# Fitting a minibinder to a Roseobacter MarR family regulator

The target, a MarR family transcriptional regulator from an unclassified Roseobacter, poses a problem of mixed chemistry. Its largely helical site sets hydrophobic side chains beside acidic and basic ones, so a binder must cover the nonpolar surface while accommodating charges of both signs.

Target sequence: MNQRDTNAISALCLHFADELGHAVAVFAPRNEPAQAIAYIGRAPSLSIRHLSGLLGLSHAATVRLVDRMCADGIAKRSPSKEDGRAVGLTLTTLGRVRYDEMLNAQSTVAQSMLSVLNKKDRAAFVQLAHKFLSSRTYSEDDATRGCRFCDVEACHSCPVRTDA

Starting 66-residue minibinder: SLEAYKKSKKQPRDNLVEIHEALMEKQKKTSSKKEKAGYQAQMEAIEKQIVAILDAIKEATRAANQ

Modelled complex:
């Protein structure tokens, strides 16, 4: 593969990431990262320790973020489903509305960016995307980071998740 | 279509969210325990309606992708 080809792939990935990131950020409260809403919204219950690992933040920074999200009415603490003494994070009803909008925004951006492709080429592109995703998912956390804005109701045979 | 269905649900959902946000602000501004409890009950009723819309969208999405 020559440099012209690697340049094209890099430019494509950056355009997708930038456009998707901007589209979902519209629905995040001013000082709350869209990623945190997504990680909490995808899990039945998410520990602060797990959230800090997903975000790459210290425990203290994560606690402050969670406190802010709770104060803004986006997230809440509740007893863990697995351990009633442990605290898990879930989205409030308003947080779920924000996350649903982010899922719709992801879908709209992906459709817009693929609209230059005809039906055949779009199907081939998606098939290739599945191949790359399967080869690049090394852990459950990798899958969670990559799929954080995926609508699970639409993804019954997910190429990067083994529990589907 | 699924897109048309979701669009038809956005306005009713957003109207309910707006009402809920207004109730949250009223609850924050009062010091009365009785008034806070009243606002809380109203917000919970609105939340049930929002959840019904979100669940309907989830079911429609699942059905469209089977």
């Amino acid at each position: 593969m020559n440099q012209r080809d690697t340049n094209a792939i890099s430019a494509l990935c950056l355009h997708f990431a930038d456009e998707l990131g901007h589209a979902v950020a519209v629905f995040a409260p001013r000082n709350e990262p869209a990623q945190a809403i997504a990680y909490i919204g995808r899990a039945p219950s998410l520990s602060i320790r797990h959230l800090s690992g997903l975000l790459g933040l210290s425990h203290a920074a994560t606690v402050r973020l969670v406190d802010r999200m709770c104060a803004d009415g986006i997230a809440k603490r509740s007893p863990s489903k697995e351990d009633g003494r442990a605290v898990g994070l879930t989205l409030t009803t308003l947080g779920r509305v924000r996350y649903d909008e982010m899922l719709n925004a992801q879908s709209t951006v992906a459709q817009s960016m693929l609209s230059v492709l005809n039906k055949k080429d779009r199907a081939a592109f998606v098939q290739l995307a599945h191949k790359f995703l399967s080869s690049r998912t090394y852990s459950e956390d990798d899958a969670t980071r990559g799929c954080r804005f995926c609508d699970v109701e639409a993804c019954h045979s997910c190429p990067v998740r083994t529990d589907a | 279509s699924l897109e048309a269905y979701k669009k038809s649900k956005k306005q009713p959902r957003d109207n309910l969210v707006e009402i809920h946000e207004a109730l949250m602000e009223k609850q924050k501004k009062t010091s009365s325990k009785k008034e806070k409890a009243g606002y809380q009950a109203q917000m919970e009723a609105i939340e049930k309606q929002i959840v019904a819309i979100l669940d309907a969208i989830k079911e429609a999405t699942r059905a469209a992708n089977q």

All structures and binding effects here are computed estimates, not measurements. Each step makes substitutions in the template, the best binder so far, and compares the variant with it.

## Step 1: R13K and R62H

The R13K/R62H variant may well bind far less tightly than the template. Binder R13, in helix 1, packs against target V97 and E101 and forms salt bridges with D100 and E101. Binder R62, in helix 2, pairs with target E153. Lysine has less reach and histidine is mostly uncharged, so either could weaken these pairings, but the variant has no reliable pose to inspect.

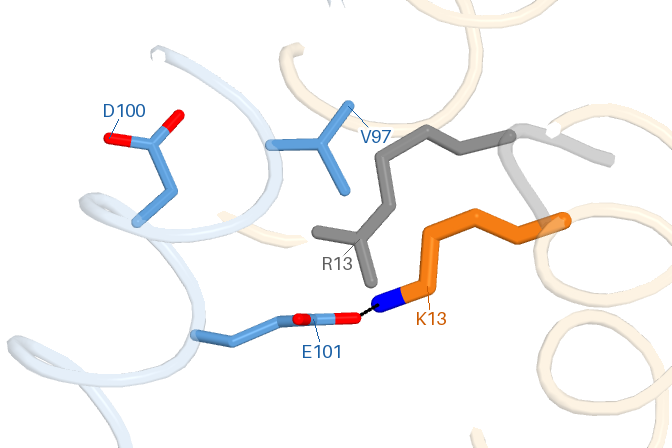
Binder R13K with target V97, D100 and E101; in close-ups the old side chain is gray, the new one orange and target residues blue. In every panel, a dashed line is a polar contact in that particular model; the description keeps to bonds found in a majority of the models.

## Step 2: S31G and T61Q

With S31G and T61Q applied, predicted binding is reduced. Binder loop position 31 makes no steady contact either way. T61 rests against target E153 and A154, whereas the longer glutamine only grazes D151 and E153, suggesting a poorer fit. Binder K6 also loses its hydrogen bond to target N104, and binder L54 its packing against D100.

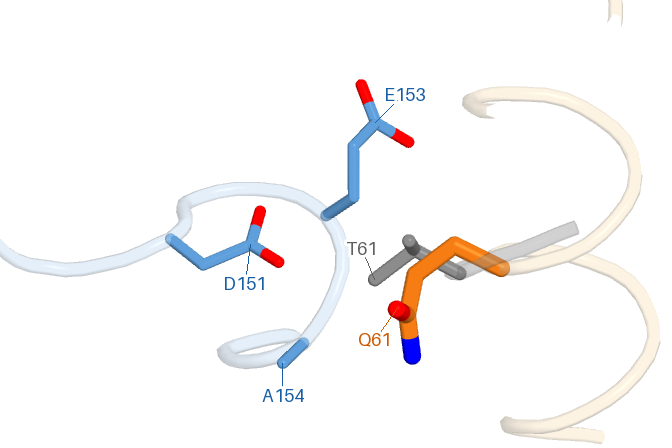
Binder T61Q with target D151, E153 and A154.

## Step 3: V17I and N65G

Carrying V17I and N65G, the binder is predicted to hold much more loosely. Its V17 normally sits against target L94 and V97, and its N65 against A154. Isoleucine might crowd the hydrophobic patch, while glycine removes a side chain and favors helices less. No dependable pose emerges to separate these possibilities.

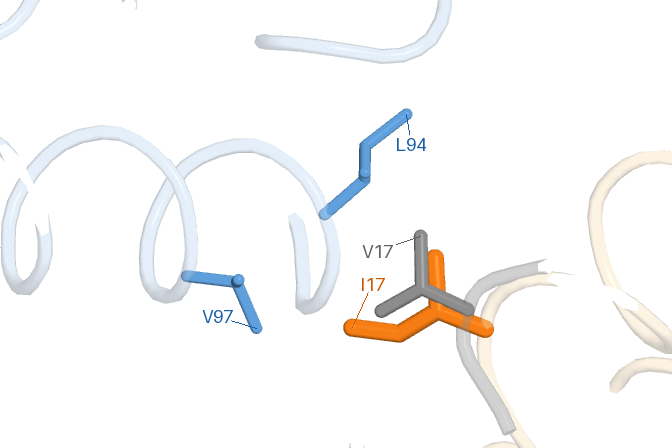
Binder V17I with target L94 and V97.

## Step 4: S8E and V51E

In the model, S8E with V51E appears to boost binding. Binder position 8 has no steady contact before or after. In helix 2, V51 only brushes target T93 and R96, but glutamate packs against both, hydrogen-bonds to T93 and forms a salt bridge with R96. Its length and charge plausibly explain the gain. Both substitutions enter the template.

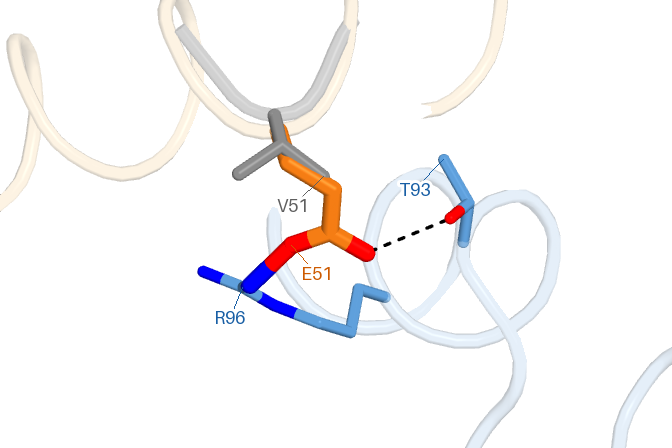
Binder V51E with target T93 and R96.

## Step 5: E51Q and N65Q

The E51Q/N65Q variant's predicted grip is far looser than before. Binder Q51 keeps glutamate's shape without its charge, loses target R96 and scarcely reaches T93. Q65 merely skims target A154 and lacks the backbone hydrogen bond with H156 that N65 makes in this template. The binder's R13 and L54 contacts with target D100 also disappear, as does binder D55's salt bridge with R96.

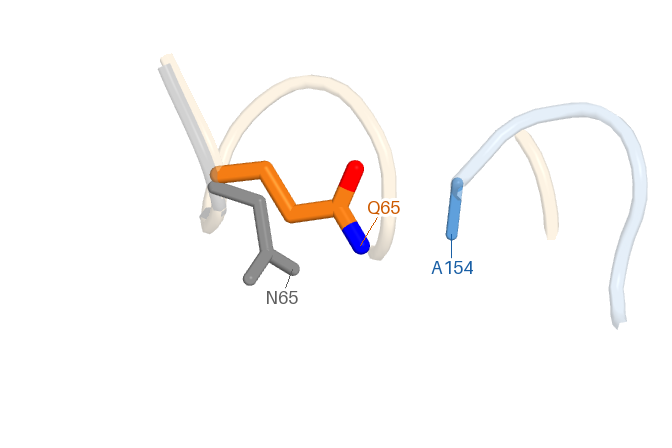
Binder N65Q with target A154, the old binder laid onto the new pose.

## Step 6: E51K and T61V

The E51K/T61V variant may well bind far more weakly. Binder K51 brings positive charge toward target R96 and retains only a glancing contact with T93. V61, lacking threonine's hydroxyl, leaves target A154 and just brushes D151 and E153. Binder R13, L54 and D55 suffer the same losses as in step 5, hinting that E51 steadies its surroundings.

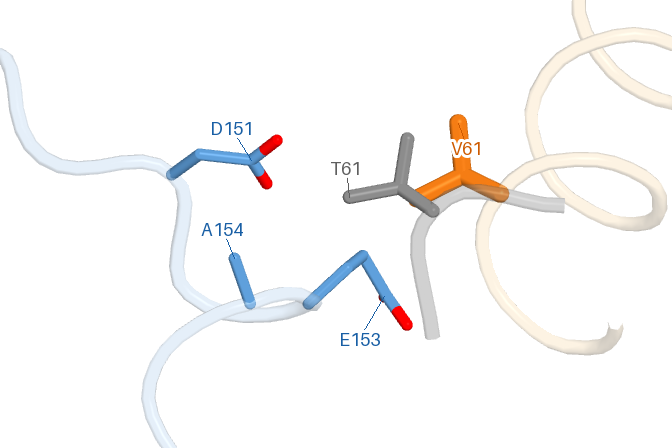
Binder T61V with target D151, E153 and A154.

## Step 7: E51D and L54E

With E51D and L54E applied, computed binding falls sharply. Aspartate keeps the charge at binder position 51 but shortens its reach toward target R96. Binder L54 lies across target R96, V97 and D100, so glutamate would put a charge beside both a hydrophobic residue and an acid. These remain inferences, since the variant finds no convincing pose.

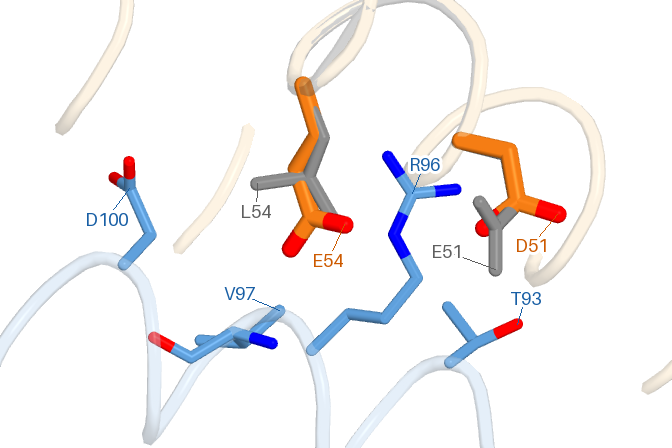
Binder L54E and E51D with target T93, R96, V97 and D100, the variant laid onto the earlier design's pose.

## Step 8: M24L and N65L

This pair, M24L and N65L, is expected to loosen binding. Binder M24 lightly touches target L94, and leucine makes no steady contact. L65 still packs against target A154, but the backbone hydrogen bond with H156 is gone. Either loss could contribute.

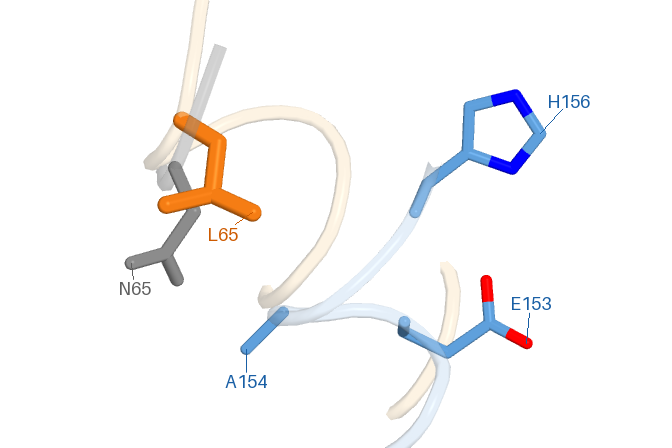
Binder N65L with target E153, A154 and H156.

## Step 9: D55Y and N65L

By prediction, D55Y with N65L appears to compromise binding. Binder L65 again keeps target A154 and loses H156. Neutral, bulky Y55 gives up the salt bridge with target R96 and finds no replacement. Binder E51 also disengages from R96, and binder R13 from D100, suggesting that the binder's acids hold R96 cooperatively.

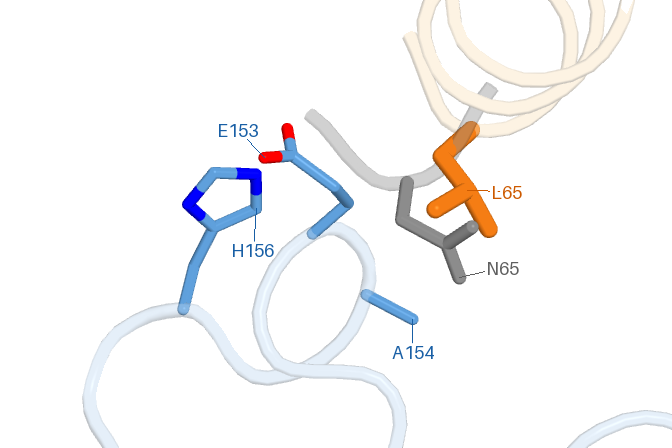
Binder N65L with target E153, A154 and H156.

## Step 10: E25K and E47D

The E25K/E47D variant's modelled grip is tighter than before. Binder position 25 has no steady contact with either side chain, and D47 packs against target T93 as E47 does. Elsewhere, binder K28 gains a hydrogen bond to the backbone of target A71. That may help, but the contacts do not reveal which substitution is responsible. Both join the template.

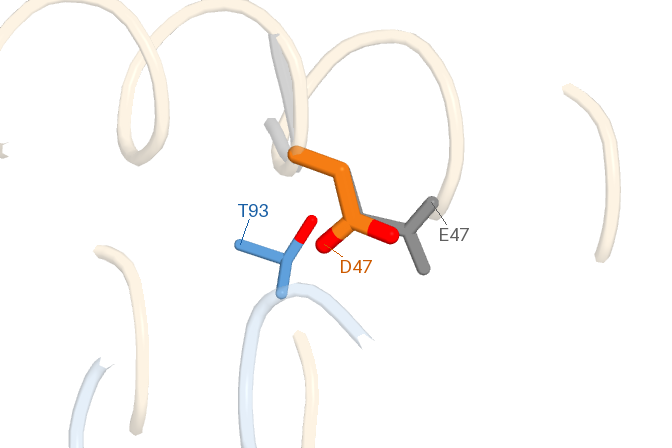
Binder E47D with target T93.

## Step 11: V17L and E51K

The V17L/E51K variant may well bind much less tightly. Binder L17 preserves packing against target L94 and V97, while K51 makes no steady contact, making charge reversal the likelier cause. Binder D47 gains a hydrogen bond to target T93, but the binder's R13 loses D100, its H20 loses L94 and its K28 loses A71.

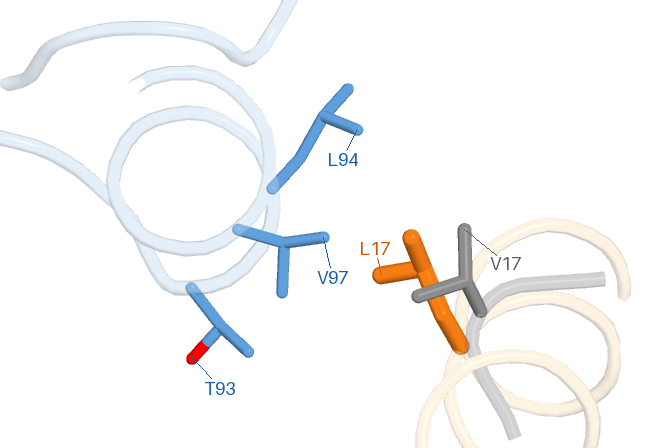
Binder V17L with target T93, L94 and V97.

## Step 12: R13K and D14E

With R13K and D14E applied, binding is presumably reduced in the model. Binder K13 keeps the salt bridge with target D100 but loses V97 and E101, so positive charge alone seems unable to replace arginine's broad guanidinium group. Binder E14, like D14, sits near the like-charged target E101. A new salt bridge from binder E21 to target R98 does not compensate.

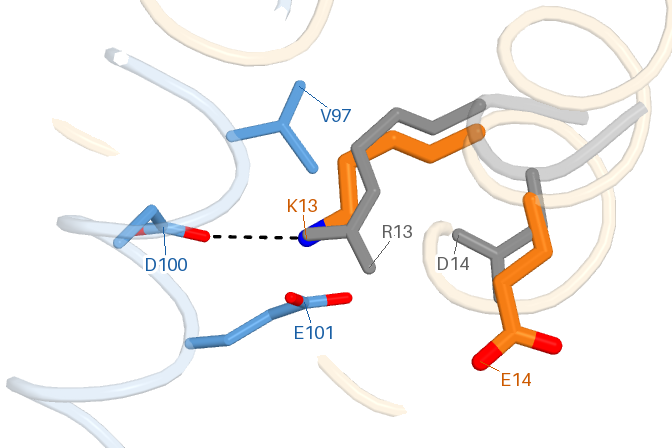
Binder R13K and D14E with target V97, D100 and E101.

## Step 13: R13E and V17I

Given R13E and V17I, the binder is predicted to attach far more loosely. Its E13 would face the target acids D100 and E101, turning attraction into repulsion, while I17 adds bulk by target L94 and V97. The pose is too uncertain to confirm either effect.

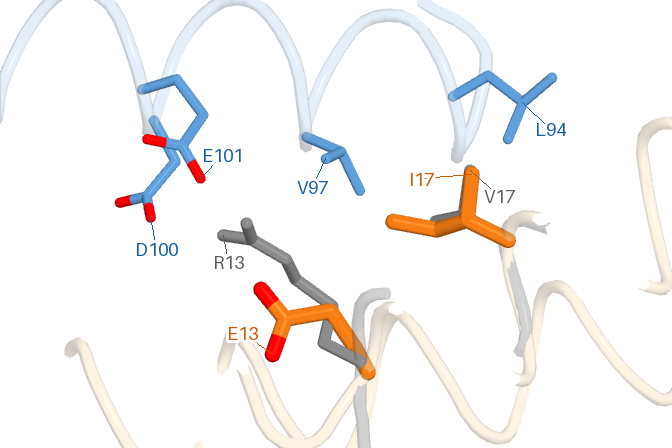
Binder R13E and V17I with target L94, V97, D100 and E101, the variant laid onto the earlier design's pose.

## Step 14: R13M and D47E

In the calculation, R13M with D47E appears to weaken binding. Binder M13 packs against target V97, as arginine's stem does, but cannot form salt bridges with D100 or E101. Binder E47 still rests on target T93. The missing charge is a plausible cause, though the reversal of E47D may also matter.

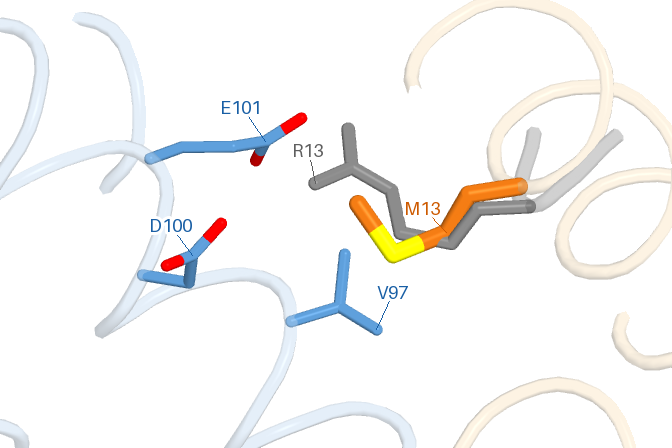
Binder R13M with target V97, D100 and E101.

## Step 15: K10P and E21D

The K10P/E21D variant's computed grip is much looser than before. Binder K10 only grazes target E101 in this template, and P10 has no steady contact. Binder position 21 brushes target L94 with either acid. Proline probably distorts helix 1: binder L2 and Y5 now meet target F27, binder K6 switches from target N104 to E101, and binder R13 stops packing against E101.

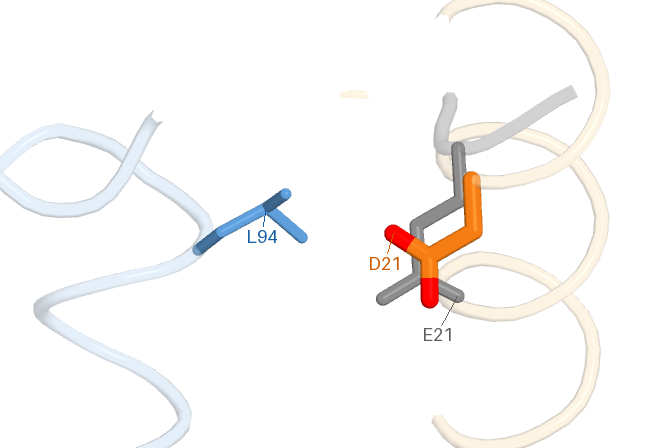
Binder E21D with target L94.

## Step 16: R13F and V17I

The R13F/V17I variant may well bind far less tightly. Binder F13 offers a rigid, uncharged ring to target D100 and E101, and I17 again enlarges the side chain facing L94 and V97. No trustworthy pose results. That is true of every V17I variant, but each also carries another substitution, so isoleucine's own effect stays unresolved.

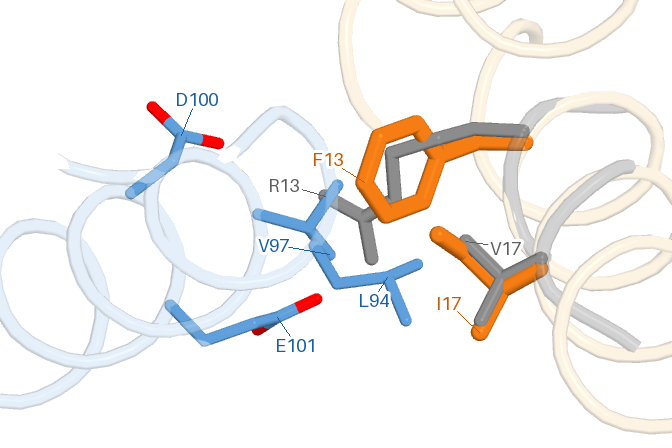
Binder R13F and V17I with target L94, V97, D100 and E101, the variant laid onto the earlier design's pose.

## Step 17: E51Y and N65S

With E51Y and N65S applied, predicted binding is greatly reduced. Binder S65 preserves both the packing against target A154 and the backbone hydrogen bond with H156. Y51, however, loses target R96 and hardly meets T93, pointing to the missing carboxylate. Binder R13 loses its salt bridge with target D100, and binder K58 no longer sits near the like-charged R96.

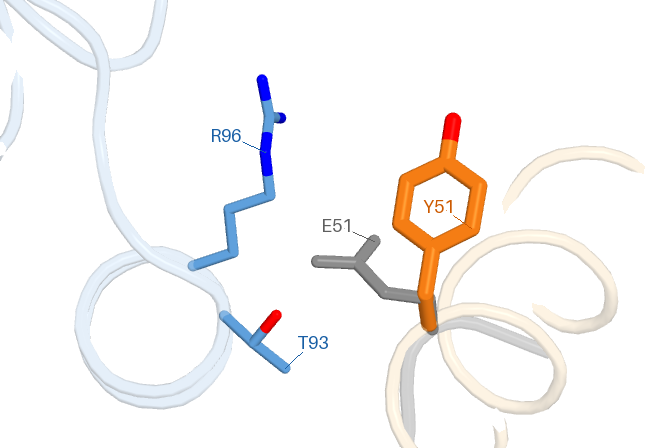
Binder E51Y with target T93 and R96.

## What this target asks of a binder

The best design is the template from step 10, carrying S8E, E25K, E47D and V51E. It has a confidently modelled interface and is predicted to bind far better than the starting binder.

Final sequence: SLEAYKKEKKQPRDNLVEIHEALMKKQKKTSSKKEKAGYQAQMEAIDKQIEAILDAIKEATRAANQ

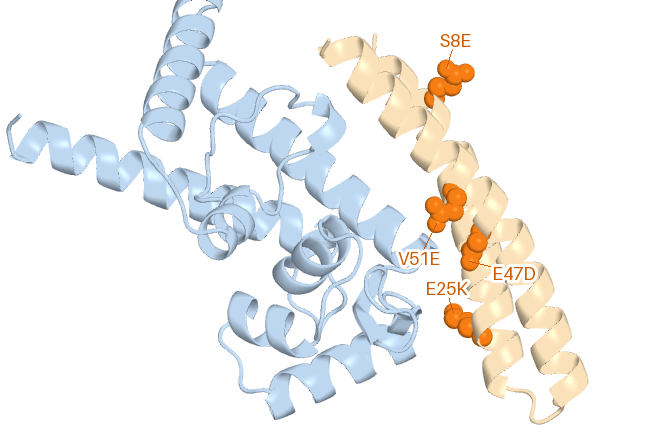
The final complex, with the target pale blue, the binder pale orange and side chains that differ from the start as orange spheres.

The predictions favor matched charges around a compact hydrophobic contact. On the binder, that means arginine at 13 for target D100 and E101, glutamate at 51 for T93 and R96, and aspartate at 55 to share R96. Binder V17 and L54 supply nonpolar packing around target L94 and V97, with H20 against L94 and D47 and I50 against T93.

Toward the end of helix 2, the models favor binder K58 and R62 beside target E153, threonine at 61, and a small polar residue at 65 near target A154 and H156. Hydrogen bonds from binder K6 to target N104 and from binder K28 to target A71 complete the interface.

The predictions argue against replacing binder R13, removing or reversing the charge at 51, putting an acid at 54, or placing proline within helix 1. Because every substitution is tested with a partner, these preferences are inferences, best supported at binder positions 13 and 51, where several different replacements all accompany weaker predicted binding.